Client: My target is a bacterial DUF4258 domain-containing protein: MHNGNTQGNGNEPHQPEPITEYRLTLHAARQMAERRIREGDVTQVLAQPEQIELVLPTRWVYQSRFALGEPPKTYLIRVFVDIDEKPPAVVTVIRTSNIKKYWRDV

The starting design is an antibody Fv: VH: QVQLQQPGTELVKPGASVKLSCKASGYTFTSYVMHWVKQRPGQGLEWIGHIYPDNGNTNYNEKFKRMATLTVDKSSSTAYMQLSSLTSEDSAVYYCARSTTDLEGVLDYWGQGTSVTVSS VL: EIQMTQTTSSLSASLGDRVTISCRASQDLDQALNWYQQKPDGTVKLLIYYTLIEKSGVPSRFSGSGSGTDYSLTISNLEQEDIATYFCQQAKQRPYTFGGGTKLEIK

Predicted starting complex, target first:
Amino acid sequence: MHNGNTQGNGNEPHQPEPITEYRLTLHAARQMAERRIREGDVTQVLAQPEQIELVLPTRWVYQSRFALGEPPKTYLIRVFVDIDEKPPAVVTVIRTSNIKKYWRDV
Amino acid sequence: QVQLQQPGTELVKPGASVKLSCKASGYTFTSYVMHWVKQRPGQGLEWIGHIYPDNGNTNYNEKFKRMATLTVDKSSSTAYMQLSSLTSEDSAVYYCARSTTDLEGVLDYWGQGTSVTVSS
Amino acid sequence: EIQMTQTTSSLSASLGDRVTISCRASQDLDQALNWYQQKPDGTVKLLIYYTLIEKSGVPSRFSGSGSGTDYSLTISNLEQEDIATYFCQQAKQRPYTFGGGTKLEIK
């Protein structure tokens, strides 16, 4: 059931635009602090996402891969955003090395 | 980019009032919280209060509640603080600063400050 | 109200040094502790919020640490542009309160 062969007639949710104005919820800020996720990385993911995926009717995940450390290791930063908020609200941020679990092959 | 523009100086006589302005640009004015902070040399920084521009609701530090009044003009994206019954103790730099609604105490962008001098 | 204490009011260090500025709260902040830099011209910038989160655009040589009532700002590899006064501030509850500041000078 994962074949992306959809010739939709406009029934699918429109992918939201990149985000340049946003706010962090308290939960997201606490997660970023606990996990040492940089604000600059969250900003970059939201403004220039590699992938955007629908999670709930008004909640999307923006995600991008980052190379960190010495030697560099690739991580995925996933930013969960409620796009119906003004400004859009970041509700959760995770960083994971388990890229295969979340990365969509095109 | 986010900017908070304040006039540089205000001279006032003891007992008078002054209305300080803070013009915001580069963001959605009504979606953020505007704060005011006082700085006297040697006294450090003091939070005066904040205002929610979308509905005009305010919260004040009890210390300033009887002398400070916060207002906004949404059409010009401008926040105001009126200080009344000024004394020499009120000579200070007054900053406006912004926060989001969720991280209310995090002052992420500041104006350059207005230096208020209460002359005898 | 929560009282914030920075016991060191001024500090001199050499370029390239590692400097640590301390901040103590009168009660547990649950990580709601921010750091601001005030340049000599009066310009104020947020450096670090919620103890650990670097504001976008802040050099990586700035880092925060701490928990409970004890918090620190560390500046590694001190540079000339780091001449400023550094303030901690609690964001746990109103009224939001600041430490007295630590003025950093370079020899």

How does it sit?

Consultant: All structures and binding outcomes here come from computation, not experiment. Numbering runs sequentially along each chain. In VH, Thr28 and Tyr32 hydrogen-bond to target Glu21, Asp102 forms a salt bridge with target Arg23, and Leu103 rests on target Leu26 and Ala29. In VL, Tyr50, Leu52 and Ile53 cover the target's helical stretch from Leu26 to Ala33, while Asp30, Glu54 and Lys55 pair with target Arg30, Arg38 and Glu39, respectively.

Client: What does VL A32F do?

Consultant: It is predicted to stabilize the complex and becomes the running best. Ala32, in CDR-L1, has no steady contact, whereas phenylalanine reaches target Leu26, plausibly shielding that hydrophobic side chain from water. VL Tyr50 shifts from target Leu26 to Ala33.

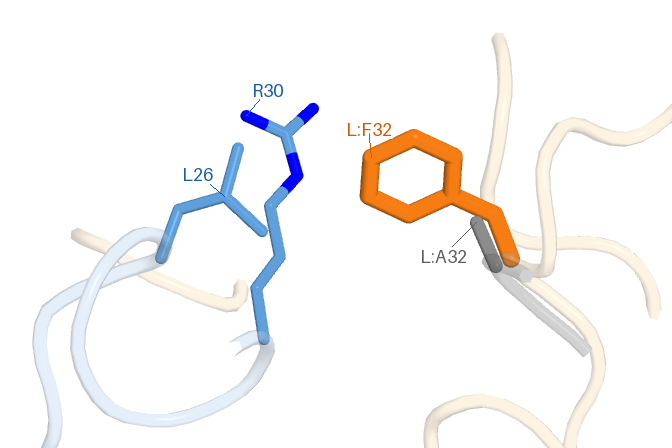
VL A32F near target Leu26 and Arg30, with the old side chain gray, the new one orange and target residues blue. Dashes in these pictures mark polar contacts in a single prediction; the text follows the consensus of the predictions, so the two can differ.

Client: And VL Y49W+I53V?

Consultant: This candidate is predicted to destabilize the complex, so it is dropped. At framework position 49, tryptophan keeps tyrosine's contacts with target Leu24 and Glu39 and adds Ala29 and Met32. The shorter Val53 loses target Ala29, and VL Ser56 loses its backbone hydrogen bond to target Glu39. Despite some added polar contacts nearby, the redistributed bulk may fit less well.

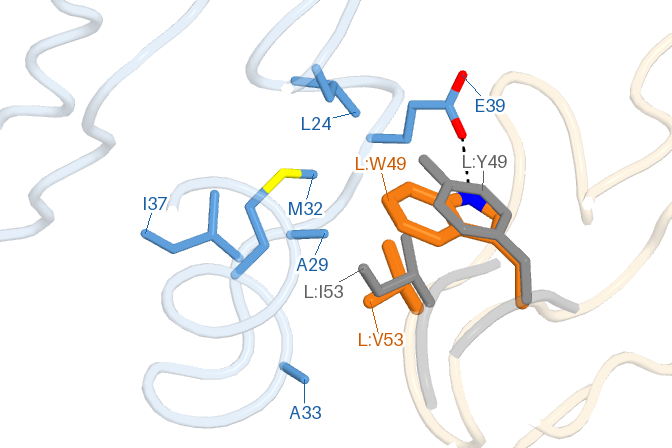
VL Y49W+I53V with target Leu24, Ala29, Met32, Ala33 and Glu39.

Client: How about VH S31Y + VL L52A?

Consultant: The pair is predicted to stabilize the complex, and both mutations join the running best. In CDR-H1, Ser31 hydrogen-bonds to the backbone of target Lys86; tyrosine instead lies against target Glu21, Lys86 and Pro87. A broad ring suits proline and the carbon stems of those charged residues. VL Ala52 gives up leucine's contact with target Ala33, so the tyrosine is the likelier contributor, though it is not isolated.

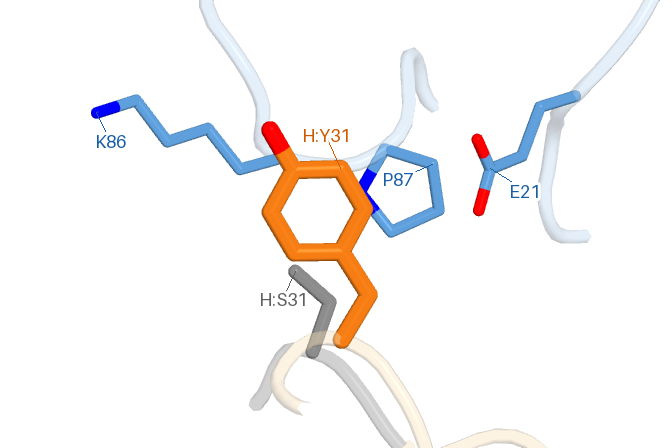
VH S31Y with target Glu21, Lys86 and Pro87.

Client: What happens with VH Y31D + VL E54N?

Consultant: The prediction is a strongly destabilized complex. Asp31 still meets target Lys86 and Pro87 but brings a negative charge close to Glu21. Neutral Asn54 loses the salt bridge to target Arg38 and only grazes Glu39. Either could be costly.

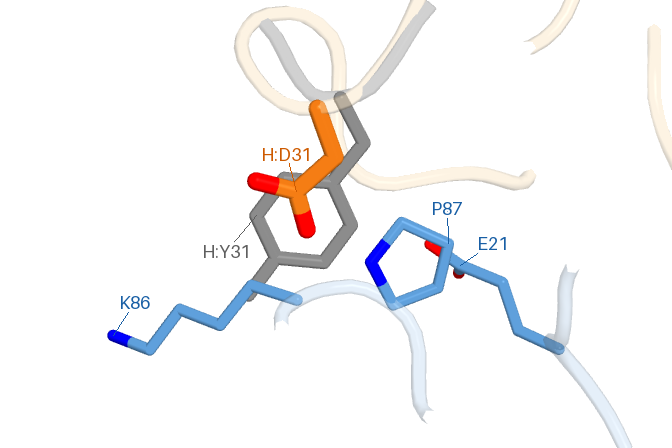
VH Y31D beside target Glu21, Lys86 and Pro87.

Client: What about VL I53F+S56D?

Consultant: These CDR-L2 mutations are predicted to destabilize the complex greatly. Ile53 fits against target Ala29, Met32 and Ala33; phenylalanine leaves both alanines and contacts Leu24, Met32 and Glu39, perhaps being too bulky for the original spot. Asp56 keeps serine's backbone hydrogen bond but sets an acid against target Glu39. The bridge from VL Glu54 to target Arg38 also disappears.

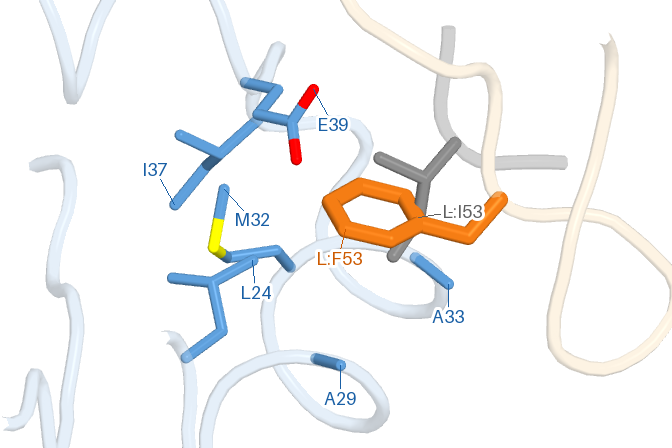
VL I53F with target Leu24, Ala29, Met32, Ala33 and Glu39.

Client: And VH Y31R + VL F32Y?

Consultant: A large destabilization is predicted. Arg31 retains target Lys86 and Pro87 but loses Glu21, and VH Thr28 loses its hydrogen bonds to that glutamate too. VL Tyr32 keeps target Leu26 and adds a hydrogen bond to Arg30, so I suspect the disturbance around Glu21.

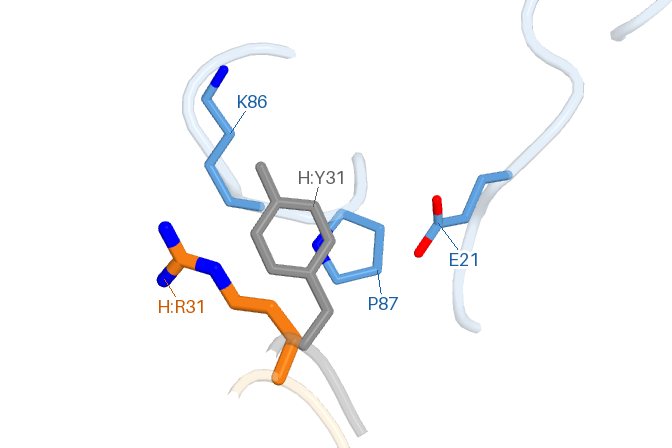
VH Y31R near target Glu21, Lys86 and Pro87.

Client: How does VH V106T + VL Q31N fare?

Consultant: Predicted stability is about the same, and the running best stays. Neither position, in CDR-H3 and CDR-L1 respectively, touches the target steadily before or after.

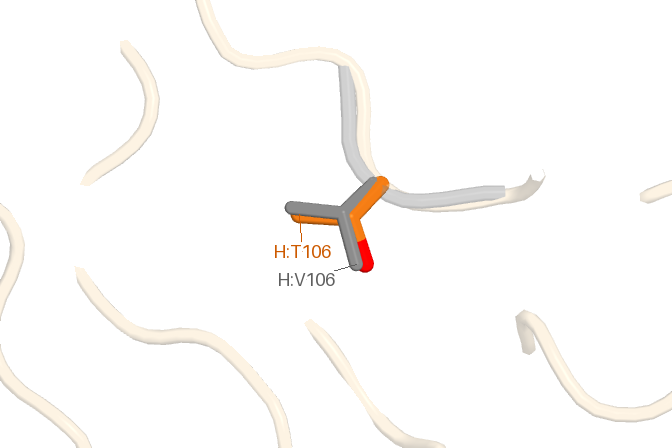
VH V106T, with no target residue close enough to draw.

Client: What does VH Y27N+Y31D give?

Consultant: It is predicted to destabilize the complex sharply. Position 27 only brushes target Glu21 with either side chain. Asp31 keeps target Lys86 and Pro87 but lacks tyrosine's contact with Glu21, and VH Thr28 loses a hydrogen bond there. Removing two rings may leave CDR-H1 poorly seated.

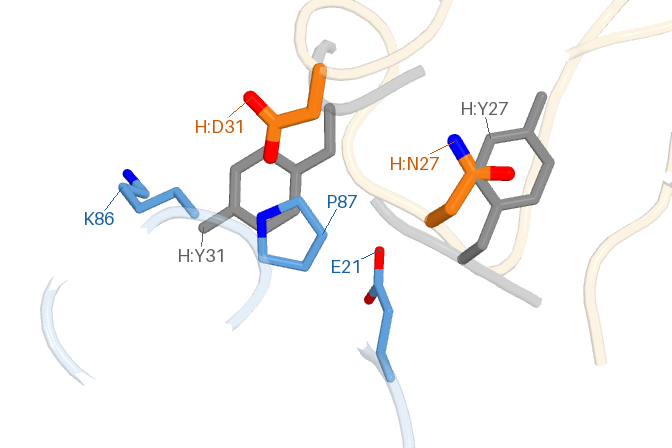
VH Y27N+Y31D with target Glu21, Lys86 and Pro87.

Client: And VH D102E + VL K55M?

Consultant: The modelled complex is heavily destabilized, with two salt bridges gone. Glu102 keeps the charge, but its longer side chain leaves target Arg23, staying on Thr25 and hydrogen-bonding to the Leu26 backbone. Uncharged Met55 cannot pair with target Glu39, and VL Ser56 lets go of that residue as well.

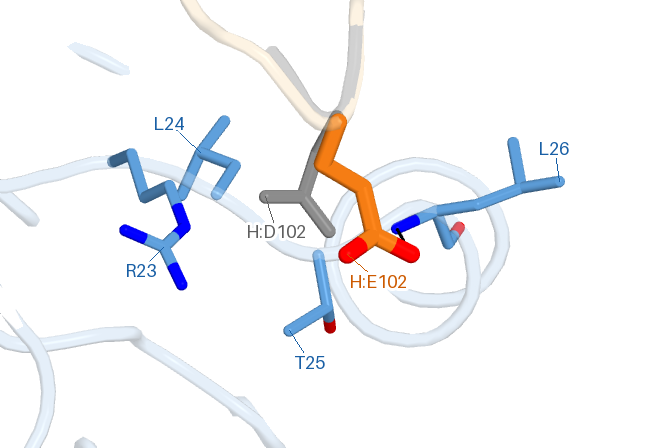
VH D102E with target Arg23, Thr25 and Leu26.

Client: What about VH Y31S + VL F32N?

Consultant: Together they are predicted to destabilize the complex severely. Ser31 loses target Glu21 and scarcely reaches Lys86 and Pro87, while Asn32 has no steady hold on target Leu26. Small polar groups apparently cannot replace the surface these rings cover.

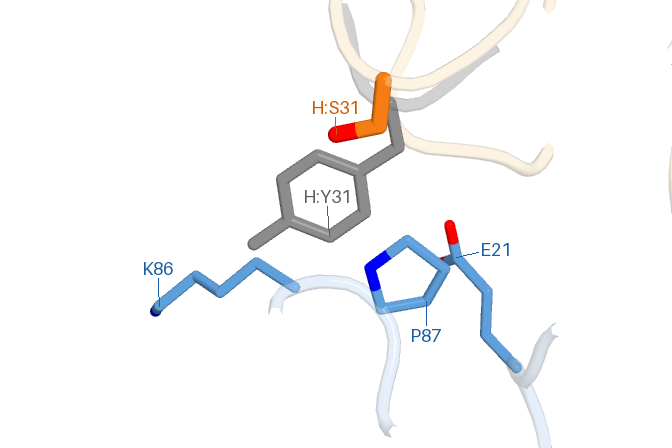
VH Y31S near target Glu21, Lys86 and Pro87.

Client: And VH Y31D+D102I?

Consultant: This is predicted to be strongly destabilizing. No reliable binding arrangement emerges, so the new contacts are unknown. The mutations remove both the ring beside target Pro87 and the acid paired with target Arg23, which may account for it.

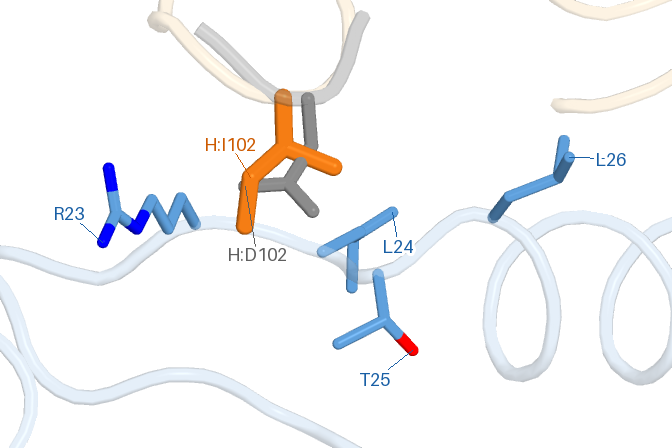
VH D102I with target Arg23, Thr25 and Leu26.

Client: What does VH V106T do alone?

Consultant: It leaves predicted stability essentially unchanged and is not kept. Valine and threonine are similar in shape, and neither makes a lasting target contact.

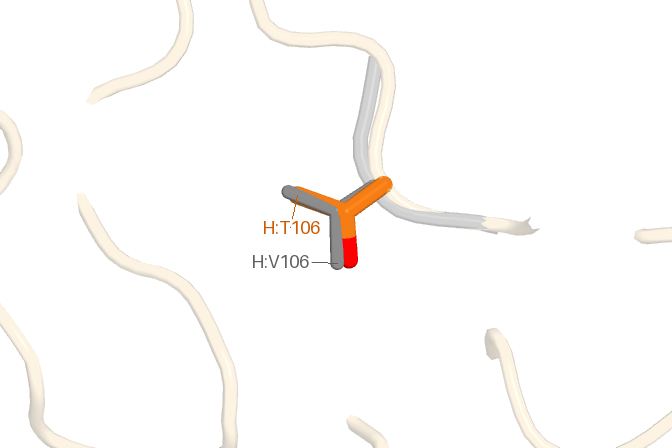
VH V106T, with no target residue within drawing range.

Client: And VH V106T+D108Q?

Consultant: This pair is predicted to stabilize the complex and is carried into the running best. Neither CDR-H3 position contacts the target steadily, before or after. Elsewhere, VH Tyr32 trades packing on target Glu21 for Pro87, and VH Leu103 loses target Leu26, which does not explain the gain. Since V106T alone is neutral, removing the charge at 108 probably matters, perhaps through loop shape.

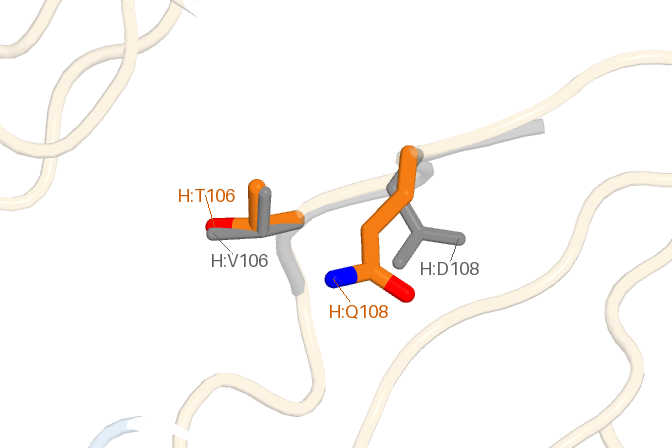
VH V106T+D108Q, with no target residue near enough to show.

Client: How about VH T101I?

Consultant: It is predicted to destabilize the complex. Thr101 hardly touches target Arg23, whereas isoleucine presses against it. Added contact need not help: a hydrophobic group may be a poor neighbor for this charged residue.

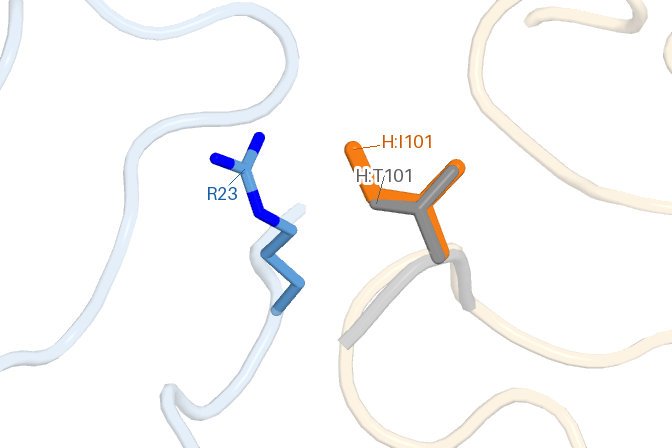
VH T101I beside target Arg23.

Client: And VH T101S + VL Y50K?

Consultant: The prediction is a large destabilization, with the binder in a different pose. Tyr50 spans target Leu26, Ala29, Arg30 and Ala33 and hydrogen-bonds to Arg30; lysine makes no steady contact. Ser101 leaves the edge of target Arg23 and hydrogen-bonds to Arg38 and Asp41. Swapping a ring for a positive charge near an arginine plausibly drives the shift.

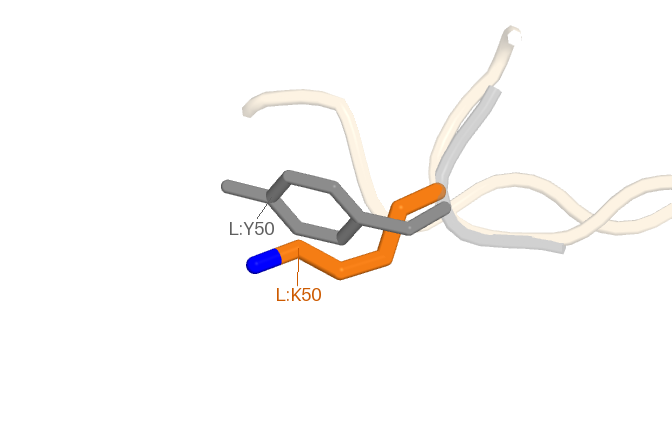
VL Y50K, with the old binder laid onto the new pose and no target residue close enough to draw.

Client: What does VH P53A do?

Consultant: Predicted stability holds about level, so the running best stands. This CDR-H2 position has no steady target contact as proline or alanine. VH Tyr32 returns from target Pro87 to Glu21 and VH Leu103 regains target Leu26, without evident benefit.

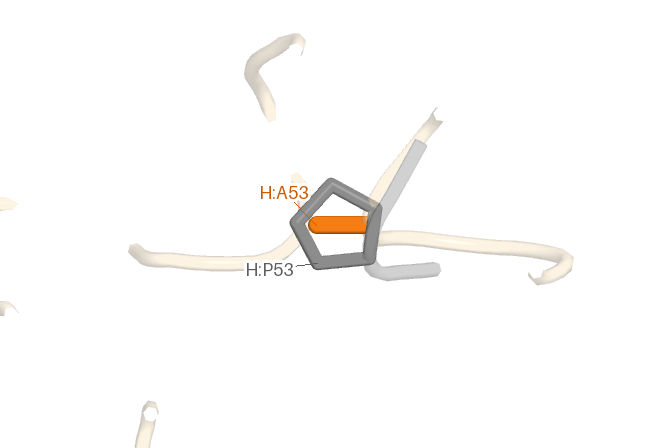
VH P53A, with no target residue near enough to draw.

Client: Which design is best overall?

Consultant: The one carrying VH S31Y+V106T+D108Q and VL A32F+L52A. It is predicted to form a far more stable complex than the start, with a confidently modelled interface.

Its sequence is: VH: QVQLQQPGTELVKPGASVKLSCKASGYTFTYYVMHWVKQRPGQGLEWIGHIYPDNGNTNYNEKFKRMATLTVDKSSSTAYMQLSSLTSEDSAVYYCARSTTDLEGTLQYWGQGTSVTVSS VL: EIQMTQTTSSLSASLGDRVTISCRASQDLDQFLNWYQQKPDGTVKLLIYYTAIEKSGVPSRFSGSGSGTDYSLTISNLEQEDIATYFCQQAKQRPYTFGGGTKLEIK

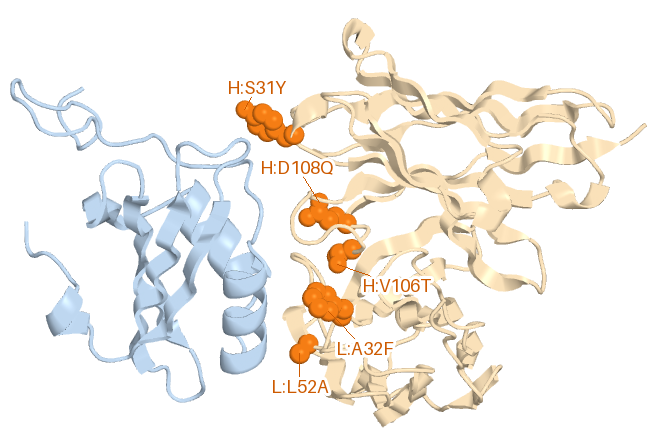
The whole final complex, with the target pale blue, the binder pale orange and side chains that differ from the start as orange spheres.

Client: So what does this target want from a binder?

Consultant: The predictions favor aromatic rings at three places: VH Tyr31 on target Glu21, Lys86 and Pro87, VL Phe32 on target Leu26, and VL Tyr50 along the helix. VL Tyr49 and Ile53 suit the neighboring hydrophobic patch, while VL 52 can be small. Around these, the predictions favor hydrogen bonds from VH Thr28 and Tyr32 to target Glu21, and matched charges: VH Asp102 with target Arg23, and VL Asp30, Glu54 and Lys55 with target Arg30, Arg38 and Glu39. Away from the interface, glutamine at VH 108 appears helpful.

They disfavor replacing those rings with small or charged residues, placing acids beside target Glu21 or Glu39, breaking salt bridges, resizing VL 49 and 53, and putting isoleucine at VH 101. Most of these lessons come from paired mutations, so individual contributions remain inferences.